Substitutions in an antibody Fv designed against LsrG

The target is LsrG, a bacterial protein that modifies the quorum-sensing signal autoinducer 2. The binder is an antibody Fv, numbered sequentially along each chain. All structures and binding outcomes described here are computed, not measured.

Target sequence: MLIVHCNVHTTPDGVGAFKAASLANAEASRLEPGVEVFELIQSDEDPTVFCLVEHYTDPADLEFHKTQKHYLVWREAVADLMAEPRRTVKYHRV

Starting design: VH: EVQLLESGGGLVQPGGSLRLSCAASGFTLSDGYMNWVRQAPGKGLEWVSSIEPVGDETYYADSVKGRFTISRDNSKNTLYLQMNSLRAEDTAVYYCAGYGEDVFKEVWGQGTTVTVSS VL: DIQMTQSPSSLSASVGDRVTITCRSSQRIVLWLNWYQQKPGKAPKLLIFVAVVLRSGVPSRFRGSGSETDFTLTISGLQPEDSATYYCQQNRPYPETFGGGTKVEIK

Backbone model:
């Protein structure tokens, strides 16, 4: 199992649009056969700080996810909503 | 510069066939989600067909199923629409459009005109 | 299949006006709605996607809103260059479908 945390800091103006785009992406992503978890979470302390929590059965399923229309649309949609480049961190279950 | 350029349109009789091409430059088609969209004279936009990057899964509007085939040739970086059993209602400007992993924005071609007339 | 119903089919407005175009889907869709602008003889241009996200380089006078079945494109402070036909599109699930279009003319 591959676990991915996609950490995002939005612009103040980008909070609403980022949330909408990322919830739509998450719903579509959960239908992918190799995705076990795909959730958007928001910081209680800072409303501009989010994380996409993604669990893949296999590393190849992450590569499949990146070919999907919902991913490509999301990538374009959020590019200008981020205050800084997103930071993606990979984990494995211990 | 990313560009999509359609070609292969023309005048054809009902029941005839045409193959449209969409040549990509600055854009790798094999990694792309690609579409054909058409617009009849004085009418709105109509989605025709899509091809997805993984597995080359294809999808068609009901109005063209069984008559049209979307495909791509990776060696030529070109998308195709094979149109068979053409009808007068297939008369339109045909656009190709799409996304790719190495292109962050949706790209549209300028269109090619197909006229189906006796 | 999901049908997209746009209204009005056309409108005429003055520079500086606020105009509103609506798009209704026959079934609930989860924000998978685009808005395109098309000028005569040109390919469509994507303005808004995921119902509410303004594409980079599109003027801030354009706004998308709505969810589920009812979606709206709003132009606040209409400009001469906004004279065009506008289309909504749902693009999930297949088959993808467009609205009938709304022609916006400047008085």
């Amino acid at each position: 199992m591959l676990i991915v945390h996609c950490n995002v800091h939005t612009t103040p103006d980008g909070v609403g649009a980022f949330k909408a785009a990322s919830l739509a992406n998450a719903e579509a992503s959960r239908l992918e056969p190799g995705v076990e978890v795909f959730e958007l979470i928001q910081s209680d302390e800072d409303p501009t700080v989010f994380c996409l929590v993604e669990h893949y059965t296999d590393p190849a399923d992450l590569e499949f996810h990146k070919t999907q229309k919902h991913y490509l649309v999301w990538r374009e949609a959020v590019a200008d909503l981020m205050a800084e480049p997103r930071r993606t961190v990979k984990y494995h279950r211990v | 510069e990313v560009q999509l350029l359609e070609s292969g349109g023309g005048l054809v009789q009902p029941g005839g066939s045409l193959r449209l091409s969409c040549a990509a430059s600055g854009f790798t088609l094999s990694d792309g989600y690609m579409n054909w969209v058409r617009q009849a004279p004085g009418k709105g936009l109509e989605w025709v067909s899509s091809i997805e990057p993984v597995g080359d899964e294809t999808y068609y509007a009901d109005s063209v199923k069984g008559r049209f085939t979307i495909s791509r040739d990776n060696s030529k970086n070109t998308l195709y629409l094979q149109m068979n059993s053409l009808r007068a209602e297939d008369t339109a400007v045909y656009y190709c459009a799409g996304y790719g992993e190495d292109v962050f924005k949706e790209v549209w071609g300028q269109g090619t005109t197909v006229t189906v007339s006796s | 299949d999901i049908q997209m119903t746009q209204s009005p089919s056309s409108l005429s407005a003055s520079v500086g006006d606020r105009v509103t175009i609506t798009c209704r889907s026959s079934q609930r869709i989860v924000l998978w709605l685009n808005w395109y602008q098309q000028k005569p003889g040109k390919a469509p241009k994507l303005l808004i996607f995921v119902a509410v996200v303004l594409r980079s380089g599109v003027p801030s006078r354009f706004r998308g809103s709505g969810s589920e079945t009812d979606f709206t494109l709003t132009i606040s402070g209409l400009q001469p260059e906004d004279s065009a036909t506008y289309y909504c599109q749902q693009n999930r699930p297949y088959p993808e479908t467009f609205g009938g279009g709304t022609k916006v003319e400047i008085k």

The site is a helical surface drawn from target residues A17 to A28 and F64 to D80. Initially, the heavy chain lies mainly against the second stretch, while the light chain spans both. Each mutant is made from and compared with the current lead, which begins as the starting design.

Mutant 1. Under heavy-chain Y33Q and P53H with light-chain R55H, predicted affinity falls sharply. In the current lead, the tyrosine packs against and hydrogen-bonds to target K69, the proline rests on target T67, and the arginine forms a salt bridge with target E76. The mutant has no reliably modelled binding mode, and the loss cannot be assigned to one substitution.

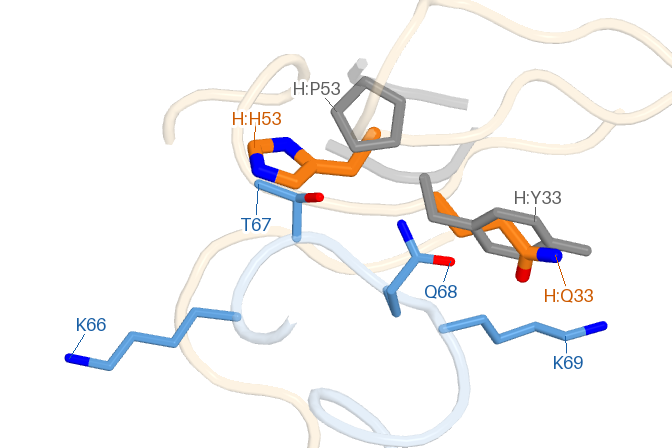
Heavy-chain Y33Q and P53H, overlaid on the earlier pose near target T67 and K69, with old side chains gray, new ones orange and target residues blue. These views use one predicted model apiece and draw its polar contacts as dashes; only those that persist from model to model count as bonds in the text.

Mutant 2. For heavy-chain Y99Q and E101A with light-chain W32F and R92Y, the prediction is a neutral change. Heavy-chain Q99 gives up the tyrosine's contacts with target V73 and E76 but still packs on target L72 and hydrogen-bonds to its backbone. Heavy-chain A101 keeps a backbone hydrogen bond to target R75. Light-chain F32 retains target A24 and H70 while exchanging V73 for A28, and light-chain Y92 reaches target L31 as well as A28. None is carried forward.

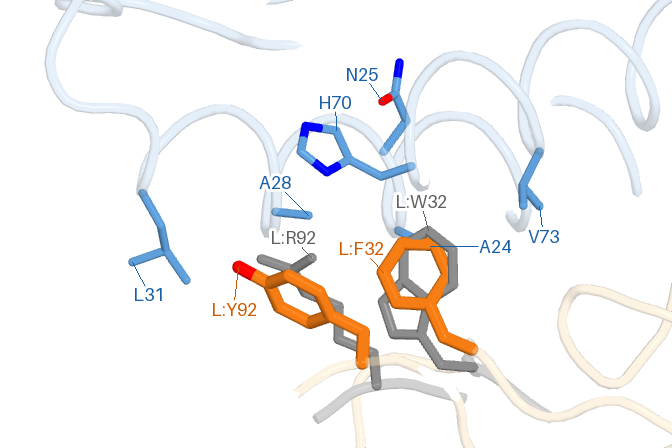
Light-chain W32F and R92Y near target A24, A28, L31 and H70.

Mutant 3. With heavy-chain E101V, the binder is predicted to bind more tightly. The glutamate's backbone hydrogen bond to target R75 gives way to a marginal contact with target L72. A branched, nonpolar side chain may suit the neighbourhood of that leucine, although the contacts alone do not explain the gain. This mutant becomes the current lead.

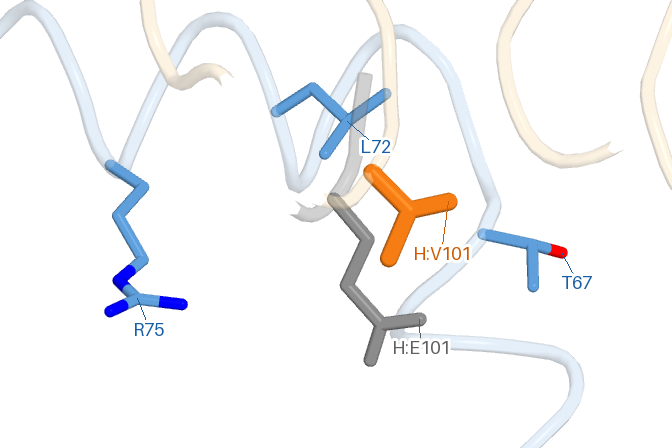
Heavy-chain E101V near target T67, L72 and R75.

Mutant 4. Under heavy-chain Y99T with light-chain L31A, W32I and V53Y, computed affinity drops steeply. The original residues cover, respectively, target L72 and E76; A20 and A24; A24, H70 and V73; and A77. Three of these side chains shrink while one grows, which plausibly spoils the fit, but no dependable complex is obtained to test this.

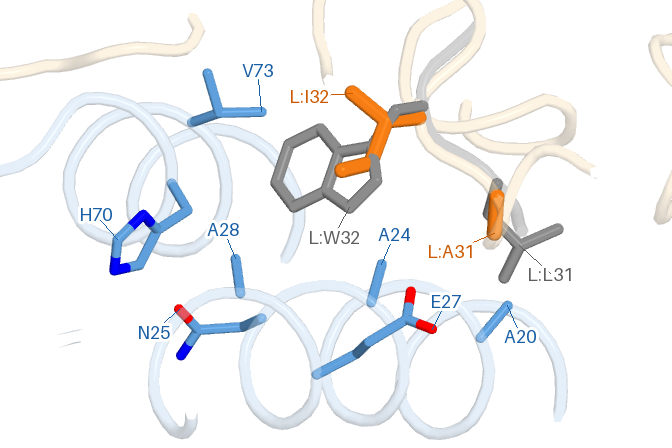
Light-chain W32I and L31A, overlaid on the earlier pose near target A20, A24, H70 and V73.

Mutant 5. Light-chain L31Y amounts to a predicted improvement. The leucine packs on target A20 and A24, whereas the tyrosine packs on A20 and L23. Elsewhere, light-chain V52 now meets target A17, and heavy-chain Y33 meets target V73. Alanines leave a helix face open, and a broad ring probably covers it better than leucine does. The substitution joins the current lead.

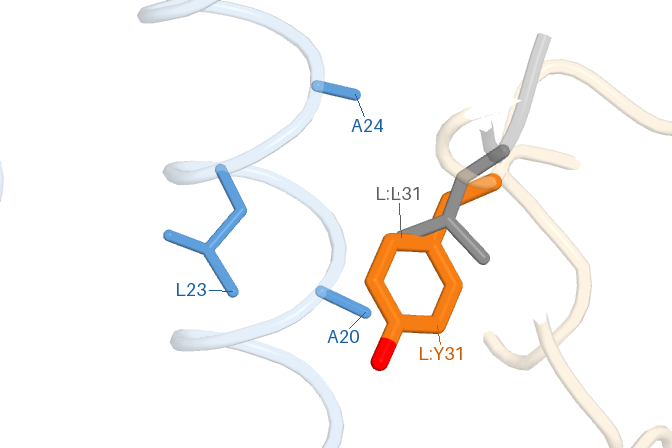
Light-chain L31Y near target A20, L23 and A24.

Mutant 6. With heavy-chain Y99D, the binder is expected to bind less tightly. The aspartate forms a salt bridge with target K69 but abandons the tyrosine's packing on target L72 and E76. Heavy-chain Y33 also loses target L72 and V73, and heavy-chain V54 loses target F64. The new charge pair apparently cannot repay the lost packing, whereas the longer, neutral glutamine of mutant 2 still reaches the leucine.

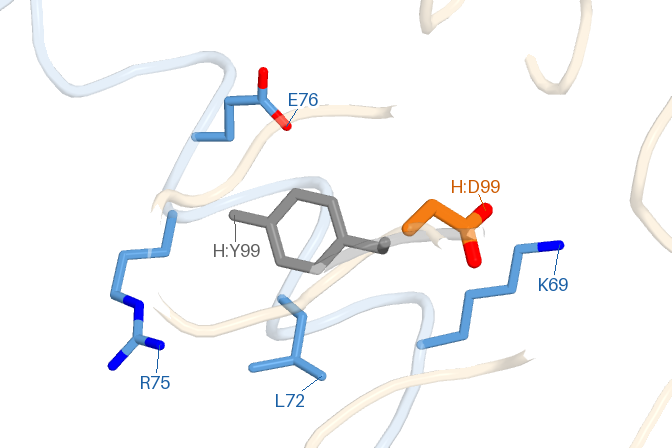
Heavy-chain Y99D near target K69, L72 and E76.

Mutant 7. Under light-chain Y31E, F49W, R55K and Y94D, predicted affinity goes down markedly. In the current lead, light-chain Y31 covers target A20 and L23, and light-chain F49 covers target V73, E76 and A77. The arginine and the other tyrosine only graze target E76 and K69, respectively. Charge against a nonpolar patch or crowding by tryptophan could be responsible, but the mutant's placement is too uncertain to tell.

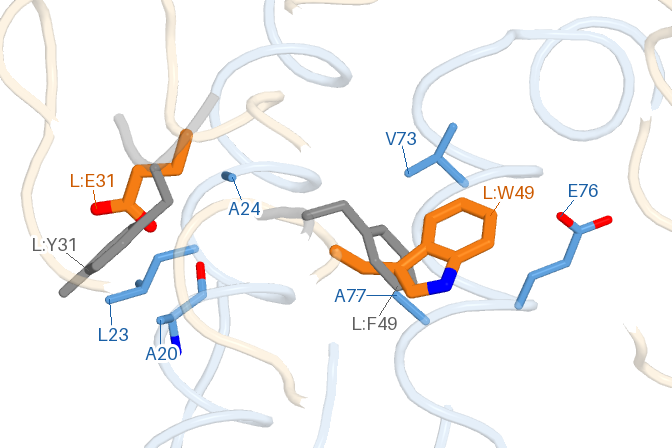
Light-chain F49W and Y31E near target A20, L23, V73, E76 and A77.

Mutant 8. Heavy-chain P53Q is computed to be a neutral change. The proline only brushes target T67, while the glutamine packs against it. The added contact brings no evident benefit, suggesting that this position contributes little, and the current lead stands.

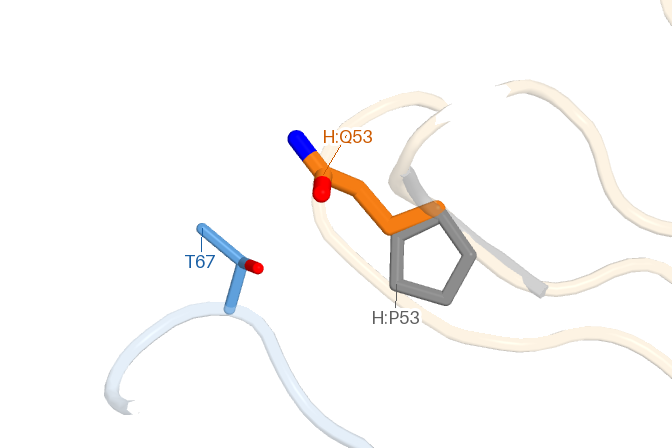
Heavy-chain P53Q beside target T67.

Mutant 9. With heavy-chain P53L and Y99Q and light-chain N91T and P93V, the modelled binder holds the target more tightly. Heavy-chain Q99 keeps target L72 but releases E76. The other new residues make no stable target contact, and light-chain N91's backbone hydrogen bond to target K69 disappears. Heavy-chain D31 and G32 now engage target T67, and the heavy-chain G100 backbone bonds to target R75, while packing elsewhere on target E27, L72 and V73 is lost. The gain may reflect resettled loops and cannot be credited to one substitution. All four enter the current lead.

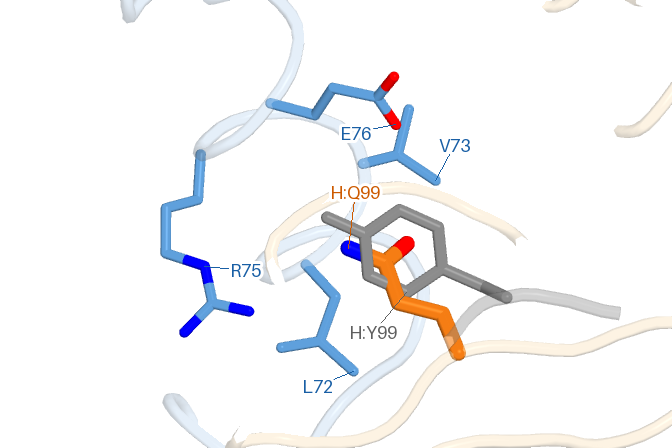
Heavy-chain Y99Q near target L72, V73, R75 and E76.

Mutant 10. Under heavy-chain D31S with light-chain V30T and S56A, predicted affinity holds steady. The new serine packs on target T67 as the aspartate does, and the alanine remains at the fringe of target D80. The threonine turns a glancing contact with target E27 into packing and a hydrogen bond. Loss of the backbone bonds from heavy-chain G32 and G100 may offset this, and the mutant is set aside.

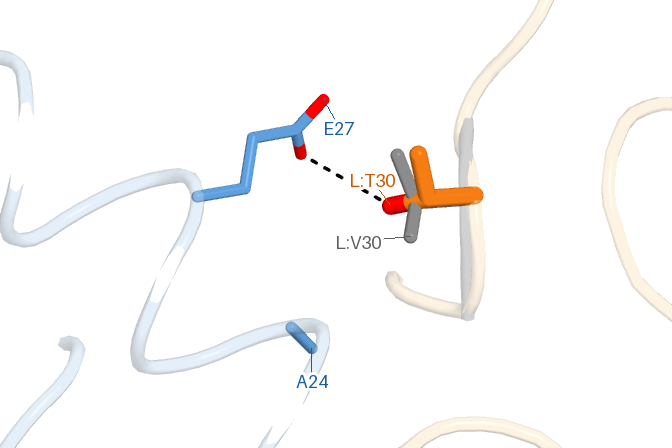
Light-chain V30T near target A24 and E27.

Mutant 11. The combination of heavy-chain D31S and Y33F with light-chain W32T and V50W is a large predicted setback. The original residues pack, respectively, on target T67; K69 and L72; A24, H70 and V73; and A21. No credible binding arrangement emerges. Since heavy-chain D31S is tolerated in mutant 10, likelier causes include removing the light-chain W32 ring or forcing a tryptophan against target A21.

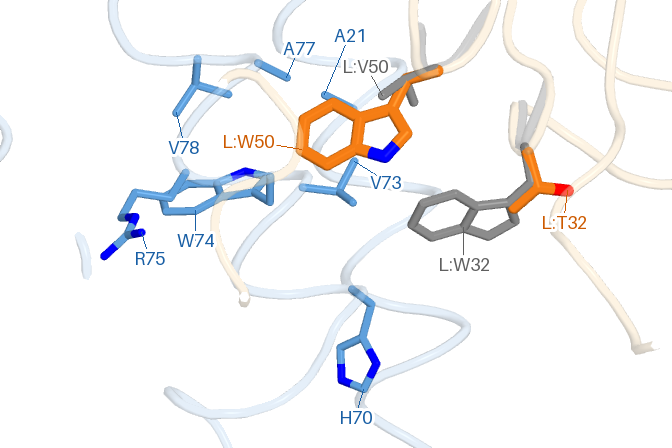
Light-chain V50W and W32T, overlaid on the earlier pose near target A21, H70 and V73.

Mutant 12. With light-chain Y31V, V50I and S56N, the binder is predicted to bind less tightly. The isoleucine adds target V73 to the existing contact with A21, and the asparagine stays peripheral to target D80. The new valine, however, scarcely reaches target A20 and A24, where the tyrosine packs on A20. Losing that ring is the likeliest cause, consistent with mutant 5.

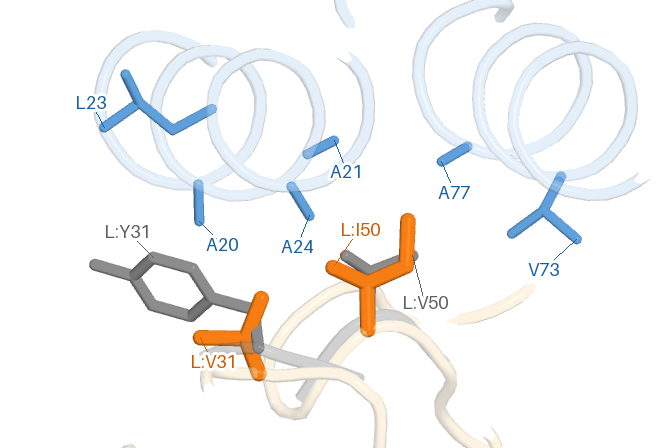
Light-chain V50I and Y31V near target A20, A21, A24 and V73.

Mutant 13. Under heavy-chain Y33F and F104Y with light-chain V50L, computed affinity is essentially unchanged. Heavy-chain F33 keeps target K69 and L72, light-chain L50 keeps target A21, and both add target V73. Heavy-chain Y104 packs on target R75 as before. Heavy-chain Q99 gains a hydrogen bond to the target L72 backbone, while the backbone bonds from heavy-chain G32 and G100 are lost. These conservative substitutions seem tolerated but are not retained.

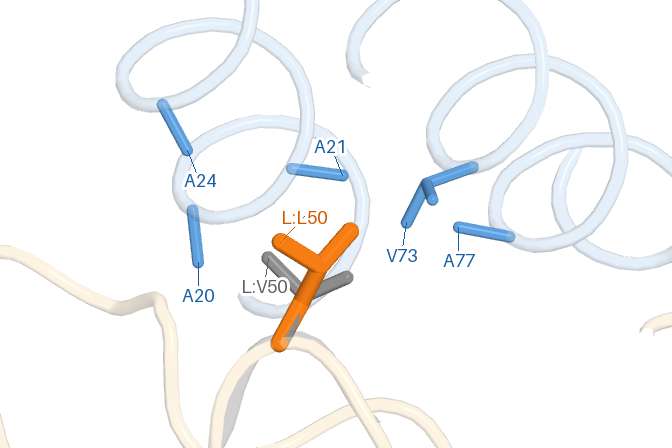
Light-chain V50L near target A21 and V73.

Mutant 14. For heavy-chain D31E with light-chain V30S and R92Y, the prediction is an improvement. The glutamate still packs on target T67, the serine remains marginal to target A24 and E27, and the tyrosine replaces a salt bridge to target E27 with a hydrogen bond. Heavy-chain V101 regains target L72, and heavy-chain F104 shifts from target R75 to E76 and A79. This repacking may outweigh the loss of backbone bonds from heavy-chain G32 and G100, though no substitution is isolated. All three pass into the current lead.

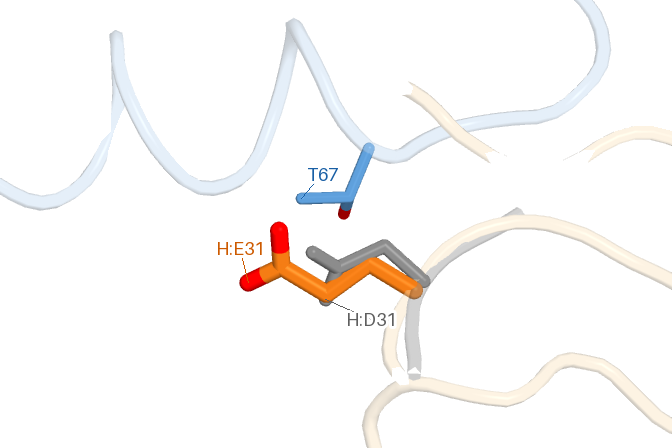
Heavy-chain D31E beside target T67.

Mutant 15. With light-chain Y31K, F49H, R55F and S56Y, the binder is expected to bind far less tightly. The lysine still packs on target A20, and the new tyrosine hardly reaches target D80. The histidine hydrogen-bonds to target E76 but loses V73, while the new phenylalanine replaces the salt bridge to E76 with packing alone. Heavy-chain contacts shift toward target R75, and light-chain Y92 loses its bond to target E27. Weaker nonpolar coverage and the missing charge pair probably both contribute.

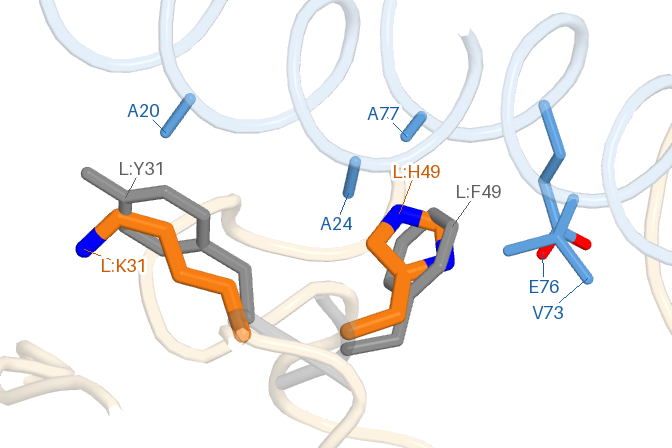
Light-chain F49H and Y31K near target A20, V73, E76 and A77.

The best design overall is mutant 14, which has a confidently modelled interface and is predicted to bind far better than the start. It carries heavy-chain D31E, P53L, Y99Q and E101V, and light-chain V30S, L31Y, N91T, R92Y and P93V.

Final design: VH: EVQLLESGGGLVQPGGSLRLSCAASGFTLSEGYMNWVRQAPGKGLEWVSSIELVGDETYYADSVKGRFTISRDNSKNTLYLQMNSLRAEDTAVYYCAGQGVDVFKEVWGQGTTVTVSS VL: DIQMTQSPSSLSASVGDRVTITCRSSQRISYWLNWYQQKPGKAPKLLIFVAVVLRSGVPSRFRGSGSETDFTLTISGLQPEDSATYYCQQTYVYPETFGGGTKVEIK

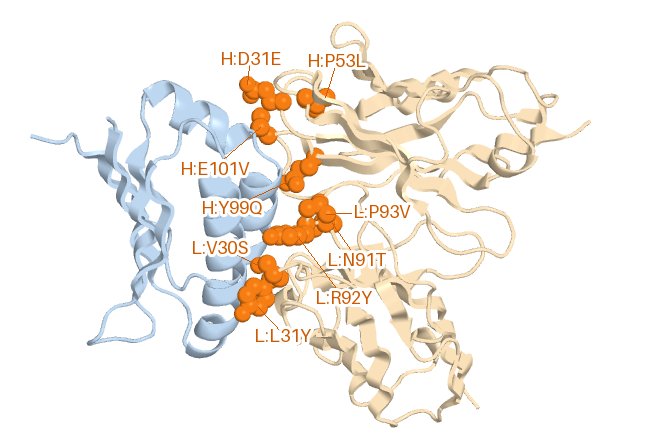
The final complex, with the target pale blue, the binder pale orange and side chains that differ from the start as orange spheres.

The predictions favor broad aromatic coverage of this alanine-rich surface: light-chain Y31 on target A20, light-chain W32 on target A24, H70 and V73, and light-chain F49 on target V73, E76 and A77. They also favor uncharged side chains around target L72, namely an aromatic at heavy-chain 33, glutamine or tyrosine at heavy-chain 99, and valine at heavy-chain 101. In the final model, complementary charges border this packing, with light-chain R28, R55 and E96 paired to target E27, E76 and K69, respectively. Heavy-chain 31 and 53 and light-chain 30 appear comparatively permissive.

The predictions disfavor aspartate at heavy-chain 99, even though it forms a salt bridge. Evidence from combined substitutions, which is less certain, also argues against small or charged residues at light-chain 31, nonaromatic residues at light-chain 32, anything much larger than leucine at light-chain 50, and replacement of light-chain F49 or R55.